Q: What chemical problem does this site pose?

A: On this LytTR family transcriptional regulator from Carboxylicivirga, a nanobody must cover exposed leucines while accommodating nearby acids and lysines. Structures and binding effects here all come from computation, not experiment.

Q: Here are the sequences, numbered sequentially rather than by antibody convention.

Target: MKKSTLILECQNQVQRIKCQHIVYLQYQQGAIRIWLNNNTQKQHSKSLRVVEQSLPDNFVKINRNVIINLHYLSAYFKTSQKVVLENGVEFDVSRRNASPLLGKILLLT

Starting nanobody, our first reference: EVQLVESGGGLVQTGDSLRLSCAASGSTSGISIMAWFRQAPGKQRELVARVRDDGETKYADFAKVRFTISRDTAKQTVYLQMSSLRPEDTAVYYCAVVKGVGMYWGQGTQVTVSS

In silico complex, binder last:
């Protein structure tokens, strides 16, 4: 089943986020920051591990703290192990995530 | 975690056929794509074919006529039927699967096509 909406519940609200609007997710200081294609962010206290289970297959982990949406990938630089997203943001790709990232790029394009 | 075991490779002659198999085990629910890649000595790994859980297939140009990918969802197994093999098909063939955010690789199986 293809998942299209991320549902995040906390103590006082439920957030519904269309996955197609997510550019990347980043875990920082006990919270996930979800950056959207309209240049806003949402924050939630769940772990990346929990959220990973709800994301569709066009998402890929690139290091311990960051998951990107391949739809917004502008470039992957294999020598320097960096990705550049369509909004200009750059991230380092960890050694153990490099092979899965390249495989998904080749397989999903 | 998903484990993949390829089989069916070997040494064959030009014009022969081979059928590769790859069985997925472990946490296999939610596998959305099963695929075959290959890597010849000194070359980059390349997609051969993939099949989605809805049955949709995609092939690299070199594979469209001579290779057929198929999937047995009940056995969580993907196959690559290769026919009319040529020396340029000599490579290590790798099974791969996509499950959500994750991507998993097999160890590879050697296919060698002699003239």
């Amino acid at each position: 089943m293809k998942k299209s909406t991320l549902i995040l519940e906390c103590q006082n609200q439920v957030q519904r986020i269309k996955c197609q609007h997510i550019v990347y997710l980043q875990y920082q200081q006990g919270a996930i920051r979800i950056w959207l294609n309209n240049n806003t962010q949402k924050q939630h206290s769940k772990s990346l591990r929990v959220v990973e289970q709800s994301l569709p297959d066009n998402f890929v982990k690139i290091n311990r703290n960051v998951i990107i949406n391949l739809h917004y990938l502008s470039a992957y630089f294999k020598t320097s192990q960096k990705v550049v997203l369509e909004n200009g943001v750059e991230f380092d790709v960890s050694r153990r995530n490099a092979s899965p990232l390249l495989g998904k790029i080749l397989l999903l394009t | 975690e998903v484990q993949l075991v390829e089989s069916g490779g070997g040494l064959v002659q030009t014009g022969d056929s081979l059928r590769l198999s790859c069985a997925a085990s472990g946490s296999t629910s939610g596998i959305s794509i099963m695929a075959w890649f290959r890597q010849a000595p000194g070359k980059q790994r390349e997609l051969v074919a993939r099949v989605r859980d809805d049955g949709e297939t995609k092939y690299a140009d070199f594979a469209k006529v001579r290779f057929t990918i198929s999937r047995d969802t009940a056995k969580q197994t993907v196959y690559l039927q290769m026919s009319s093999l040529r020396p340029e098909d000599t490579a290590v063939y790798y099974c791969a699967v996509v499950k959500g955010v994750g991507m998993y690789w097999g160890q590879g199986t050697q296919v060698t096509v002699s003239s």

The first round pairs A35K with V101L. Binder A35 grazes target L107, while V101 in CDR3 sits against target E52, L55, F59 and V60. Is that positive, negative or null for affinity?

A: Strongly negative, the prediction says. No reliable pose emerges, and either change could be responsible.

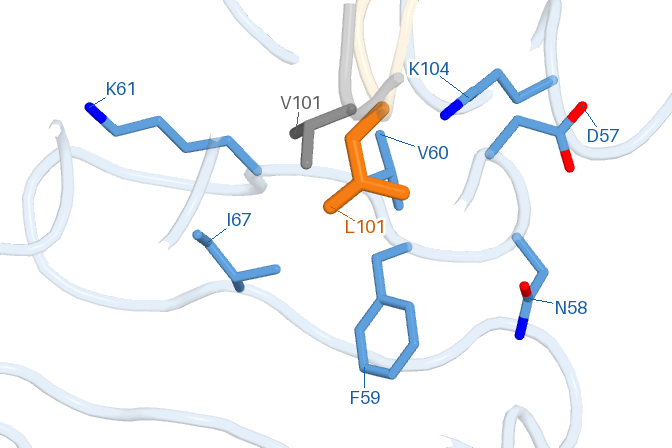
V101L overlaid on the earlier pose near target F59, V60 and I67, with the old side chain gray, the new orange and the target blue. Each close-up shows one of several predicted models, with close polar atoms joined by dashes; the text counts only contacts that most of the models share.

Q: Binder I33 in CDR1 touches target L107, and V98 in CDR3 touches target D57 and K104. Can I order I33A with V98L without losing binding?

A: No, predicted binding drops sharply. A33 nearly loses target L107, while L98 adds L107 and L108. Lost cover or crowding could explain it.

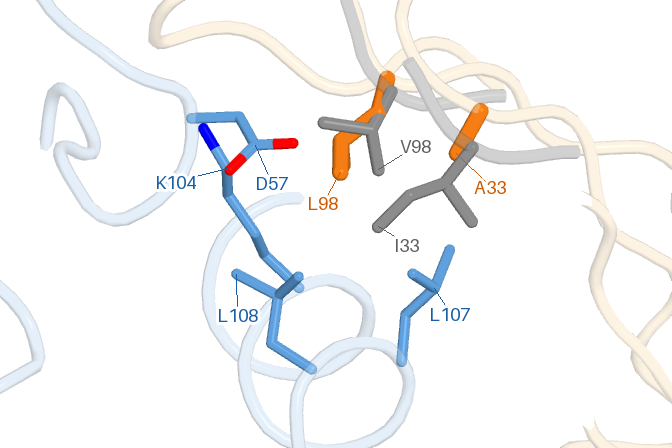
I33A and V98L beside target D57, K104, L107 and L108.

Q: Binder I33 rests on target L107, and G102 in CDR3 brushes target K104. True or false: I33Y with G102Y weakens binding.

A: False, predicted binding strengthens, and this becomes the reference. Y33 covers target L107 and L108, and Y102 hydrogen-bonds to target E52, though binder R52 loses its salt bridge to D57. Neither tyrosine can be credited alone.

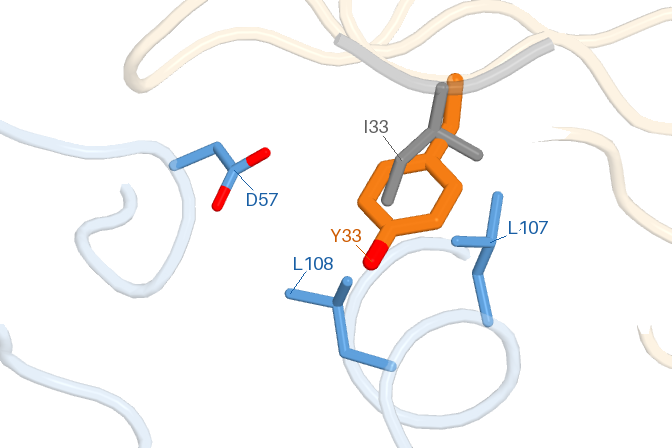
I33Y beside target D57, L107 and L108.

Q: Binder M103 in CDR3 lies on target P100, G103 and K104. Should M103A bind worse than the reference?

A: Yes, far worse in the model. Alanine misses target G103, and binder Q44 and W105 lose hydrogen bonds. Glycine leaves a hollow in the target helix that probably needs a longer side chain.

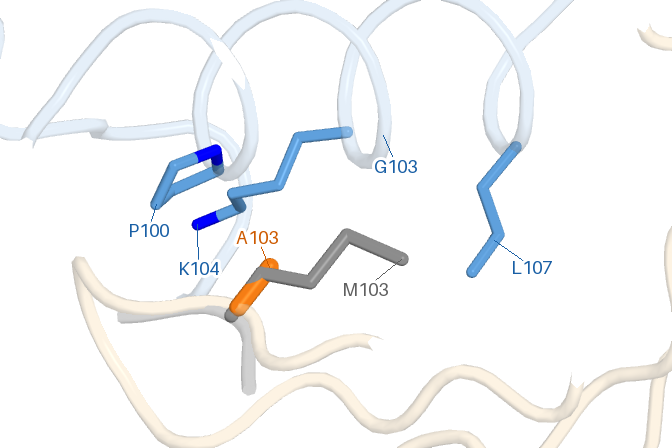
M103A beside target P100, G103 and K104.

Q: Binder K58 in CDR2 hydrogen-bonds to the backbone of target T109. What is the predicted consequence of K58F?

A: None. Phenylalanine only skims T109, so that bond seems dispensable here. K58 stays.

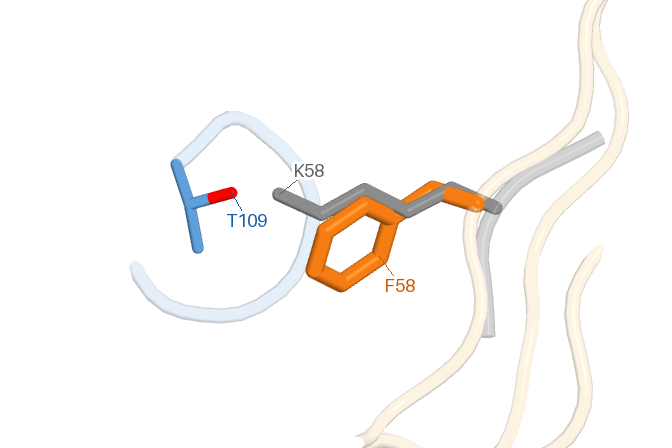
K58F beside target T109.

Q: Binder V101 contacts target E52, L55 and F59. Is binding worse or better with V101M?

A: Worse, as modelled. Methionine adds target V60, K61 and I67, but binder V98, G100 and M103 each lose a contact. Its length may displace the loop.

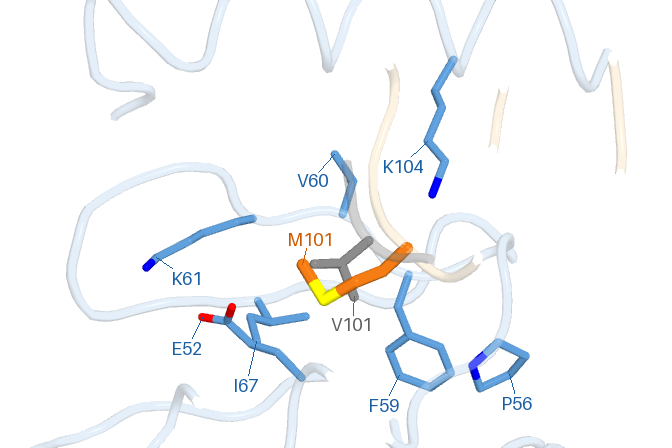
V101M among target E52, F59, V60, K61 and I67.

Q: Binder R50 in CDR2 lies against target L107 and hydrogen-bonds to its backbone, and V101 sits on target L55 and F59. How does R50V with V101L rate?

A: Very negative, most likely, with no trustworthy pose. Both pairs containing V101L behave this way, which casts suspicion on it without isolating it.

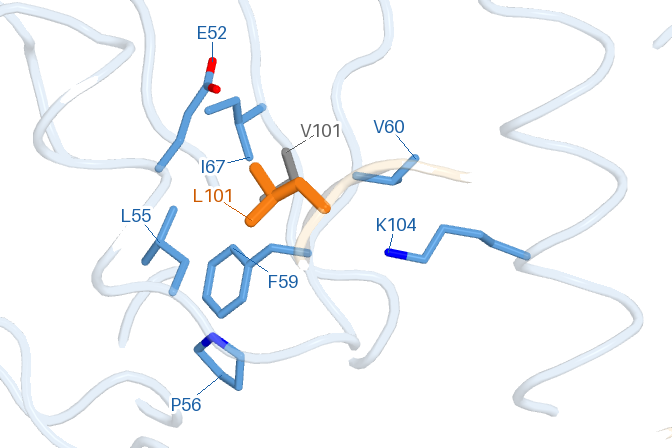
V101L among target L55, F59, V60 and I67.

Q: Can I safely order R50G, giving up those same contacts with target L107?

A: Yes, predicted binding improves, making this the reference. Glycine hardly touches L107, but binder L47 now reaches it, and K58 bonds to the backbone of target L106 and L107. Removing arginine's bulk may let these neighbours approach.

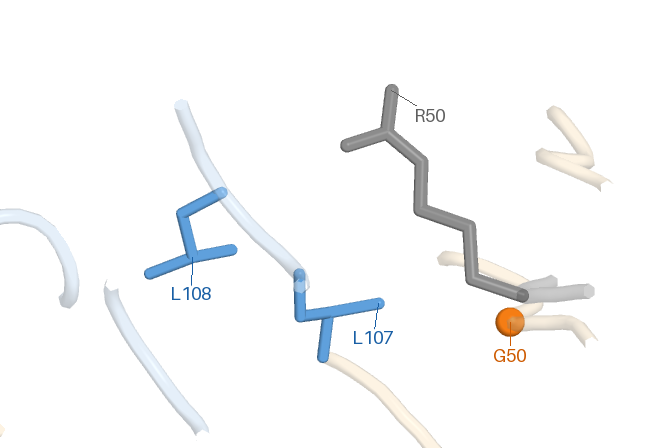
R50G beside target L107 and L108.

Q: Binder A35 now touches target L107, and M103 covers target P100, G103 and K104. True or false: A35W with M103D weakens binding.

A: True, it is predicted to be much weaker, without a credible pose. Tryptophan may not fit, or burying aspartate's charge may cost too much.

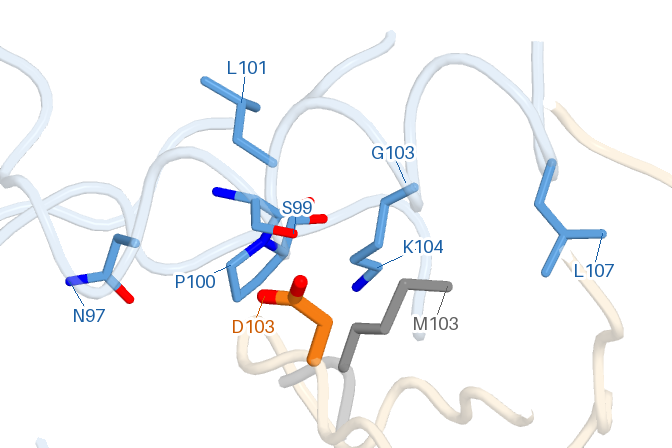
M103D overlaid on the earlier pose near target P100, G103 and K104.

Q: Binder Y33 covers target L107 and L108. Should Y33L bind worse?

A: No, about the same in the model, so Y33 stays. Leucine loses target L108, but binder R52 regains its salt bridge to D57, perhaps compensating.

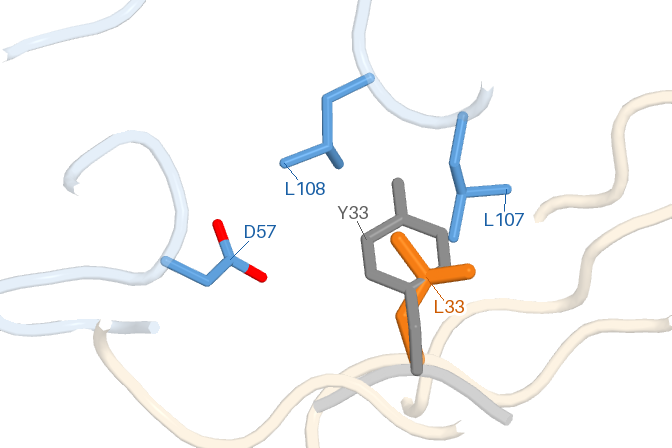
Y33L beside target D57, L107 and L108.

Q: What verdict describes M103L, where methionine lies over target P100, G103 and K104?

A: Improvement, by prediction, and it becomes the reference. Leucine touches the same residues, so contacts do not explain the gain. Being less flexible, it may lose less freedom on binding.

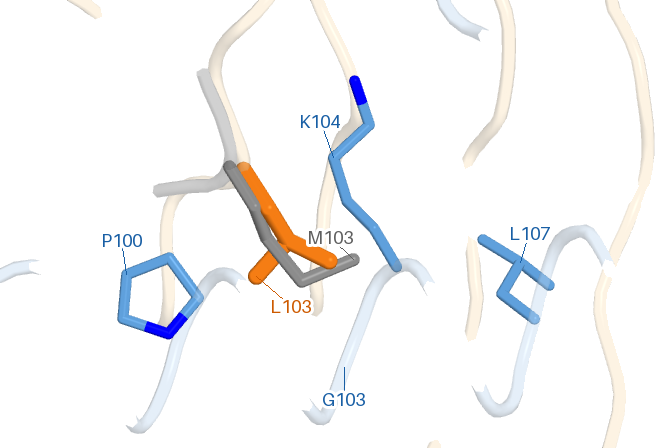
M103L beside target P100, G103 and K104.

Q: Binder Y102 hydrogen-bonds to target E52 and leans on E52 and K61. Is Y102H worse or better?

A: Neither, computed binding barely moves, and Y102 stays. Histidine keeps the E52 bond, which may suffice, although the packing goes, as does binder V101's backbone bond to target K61.

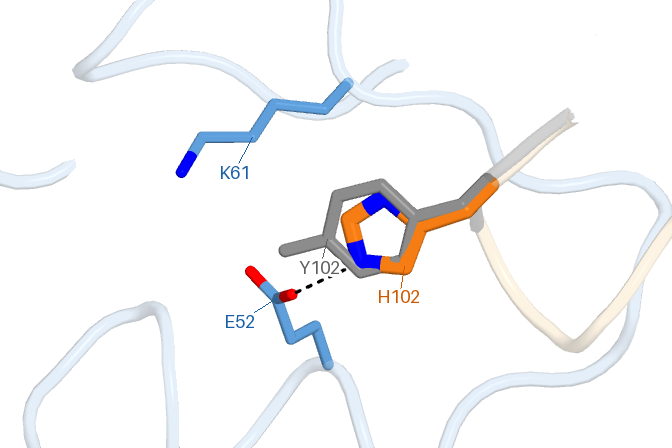
Y102H beside target E52 and K61.

Q: How would you rate Y33N, replacing the ring over target L107 and L108?

A: Null, most likely, so the reference stands. Asparagine keeps target L107 and hydrogen-bonds to D57. This position apparently accepts polar or nonpolar partners for a mixed surface.

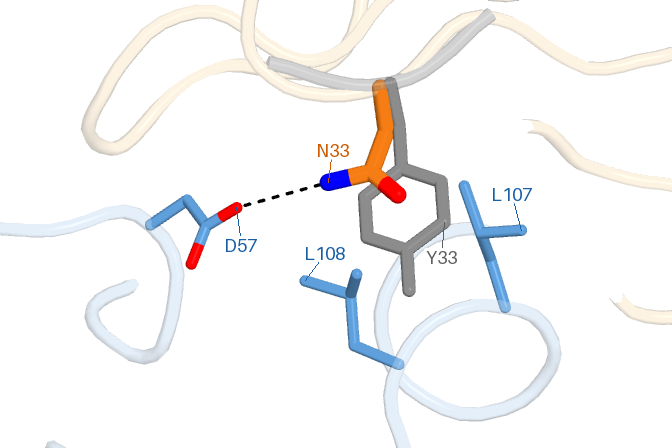
Y33N beside target D57, L107 and L108.

Q: Binder L103 sits on target P100, G103 and K104. Can I order L103H without worry?

A: No, expected binding falls steeply, and no dependable pose appears. A rigid, polar ring probably suits this hollow poorly.

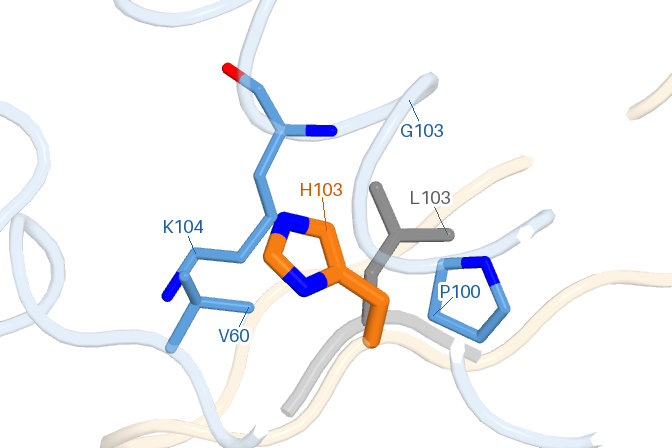
L103H overlaid on the earlier pose near target P100, G103 and K104.

Q: True or false: L103V, at that same spot, weakens binding.

A: True, and greatly, in the prediction. Like alanine, valine misses target G103, and binder V98 and V101 also lose contacts. Hydrophobicity without reach seems insufficient.

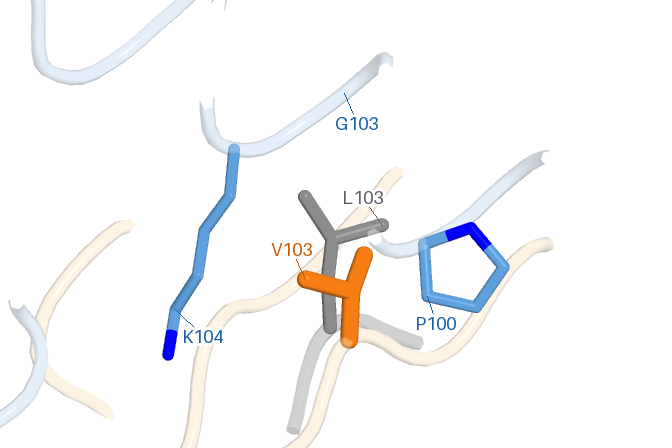
L103V beside target P100, G103 and K104.

Q: Binder S32 in CDR1 hydrogen-bonds to target D57, and the backbone of G100 in CDR3 to target K104. Should S32L with G100N bind worse?

A: Yes, the model puts it below the reference. L32 merely presses on D57, while N100 adds bonds to target Q53, L55 and D57. Covering an acid with leucine or losing glycine's flexibility could outweigh those additions.

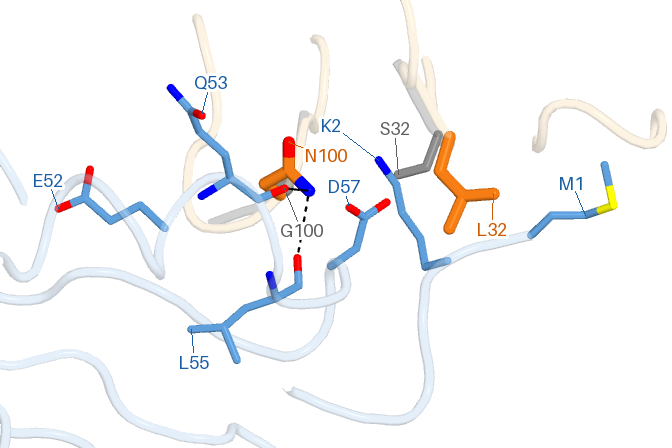
S32L and G100N near target Q53, L55 and D57.

Q: Binder Y102 engages target E52 and K61, and L103 covers target P100, G103 and K104. A verdict on Y102S with L103A?

A: Decline, a large predicted one, with no convincing pose. Alanine at 103 already fared badly alone, so serine's share is unknown.

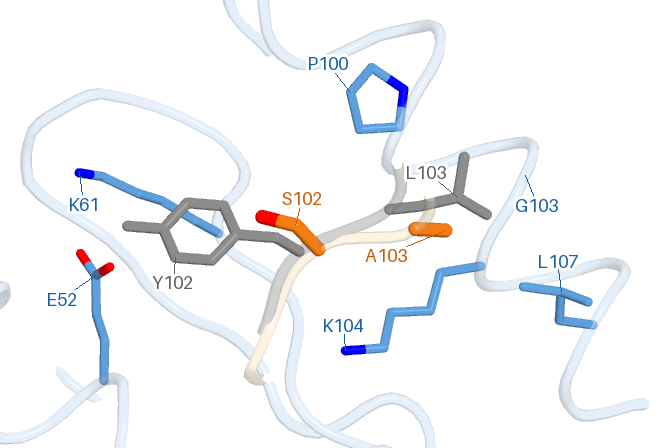
Y102S and L103A near target E52, K61, P100 and G103.

Q: Binder V101 nestles against target E52, L55, F59, V60 and I67, and its backbone bonds to that of K61. Is V101Q worse or better?

A: Much worse, as computed. Glutamine hydrogen-bonds to target E52 but loses the hydrophobic contacts and the K61 bond. An amide probably cannot replace that nonpolar fit.

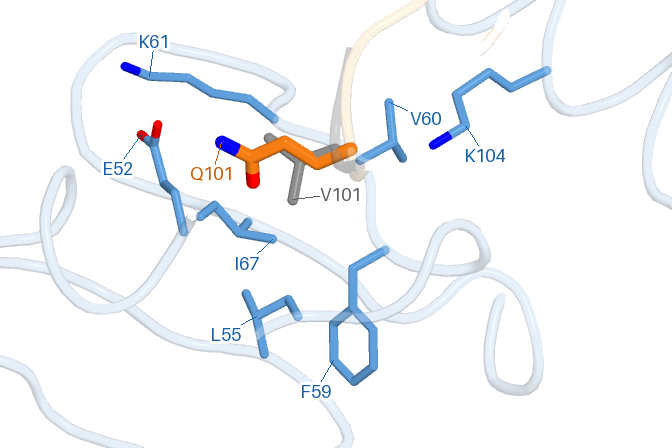
V101Q among target E52, L55, F59, V60 and I67.

Q: Which design comes out best?

A: The one carrying I33Y, R50G, G102Y and M103L, with a confidently modelled interface and far better predicted binding than the start.

Final sequence: EVQLVESGGGLVQTGDSLRLSCAASGSTSGISYMAWFRQAPGKQRELVAGVRDDGETKYADFAKVRFTISRDTAKQTVYLQMSSLRPEDTAVYYCAVVKGVYLYWGQGTQVTVSS

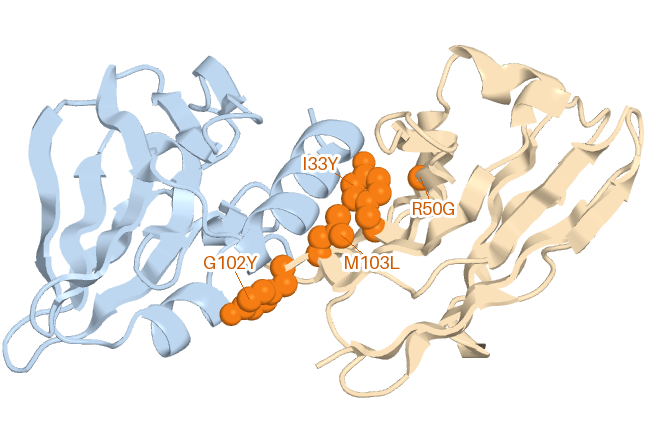
The final complex, with the target pale blue, the binder pale orange and changed side chains as orange spheres.

Q: What does this target want from a binder?

A: The predictions favor two closely fitted hydrophobic side chains in CDR3: valine at 101 against target L55, F59, V60 and I67, and leucine at 103 over target P100, G103 and K104. Around target L107, they favor glycine at binder 50, which seems to make room for L47 and K58. Binder 33 tolerates tyrosine, leucine or asparagine, and 102 accepts tyrosine or histidine, each hydrogen-bonding to target E52. They disfavor longer or polar side chains at 101 and short or polar ones at 103, even when a change adds contacts.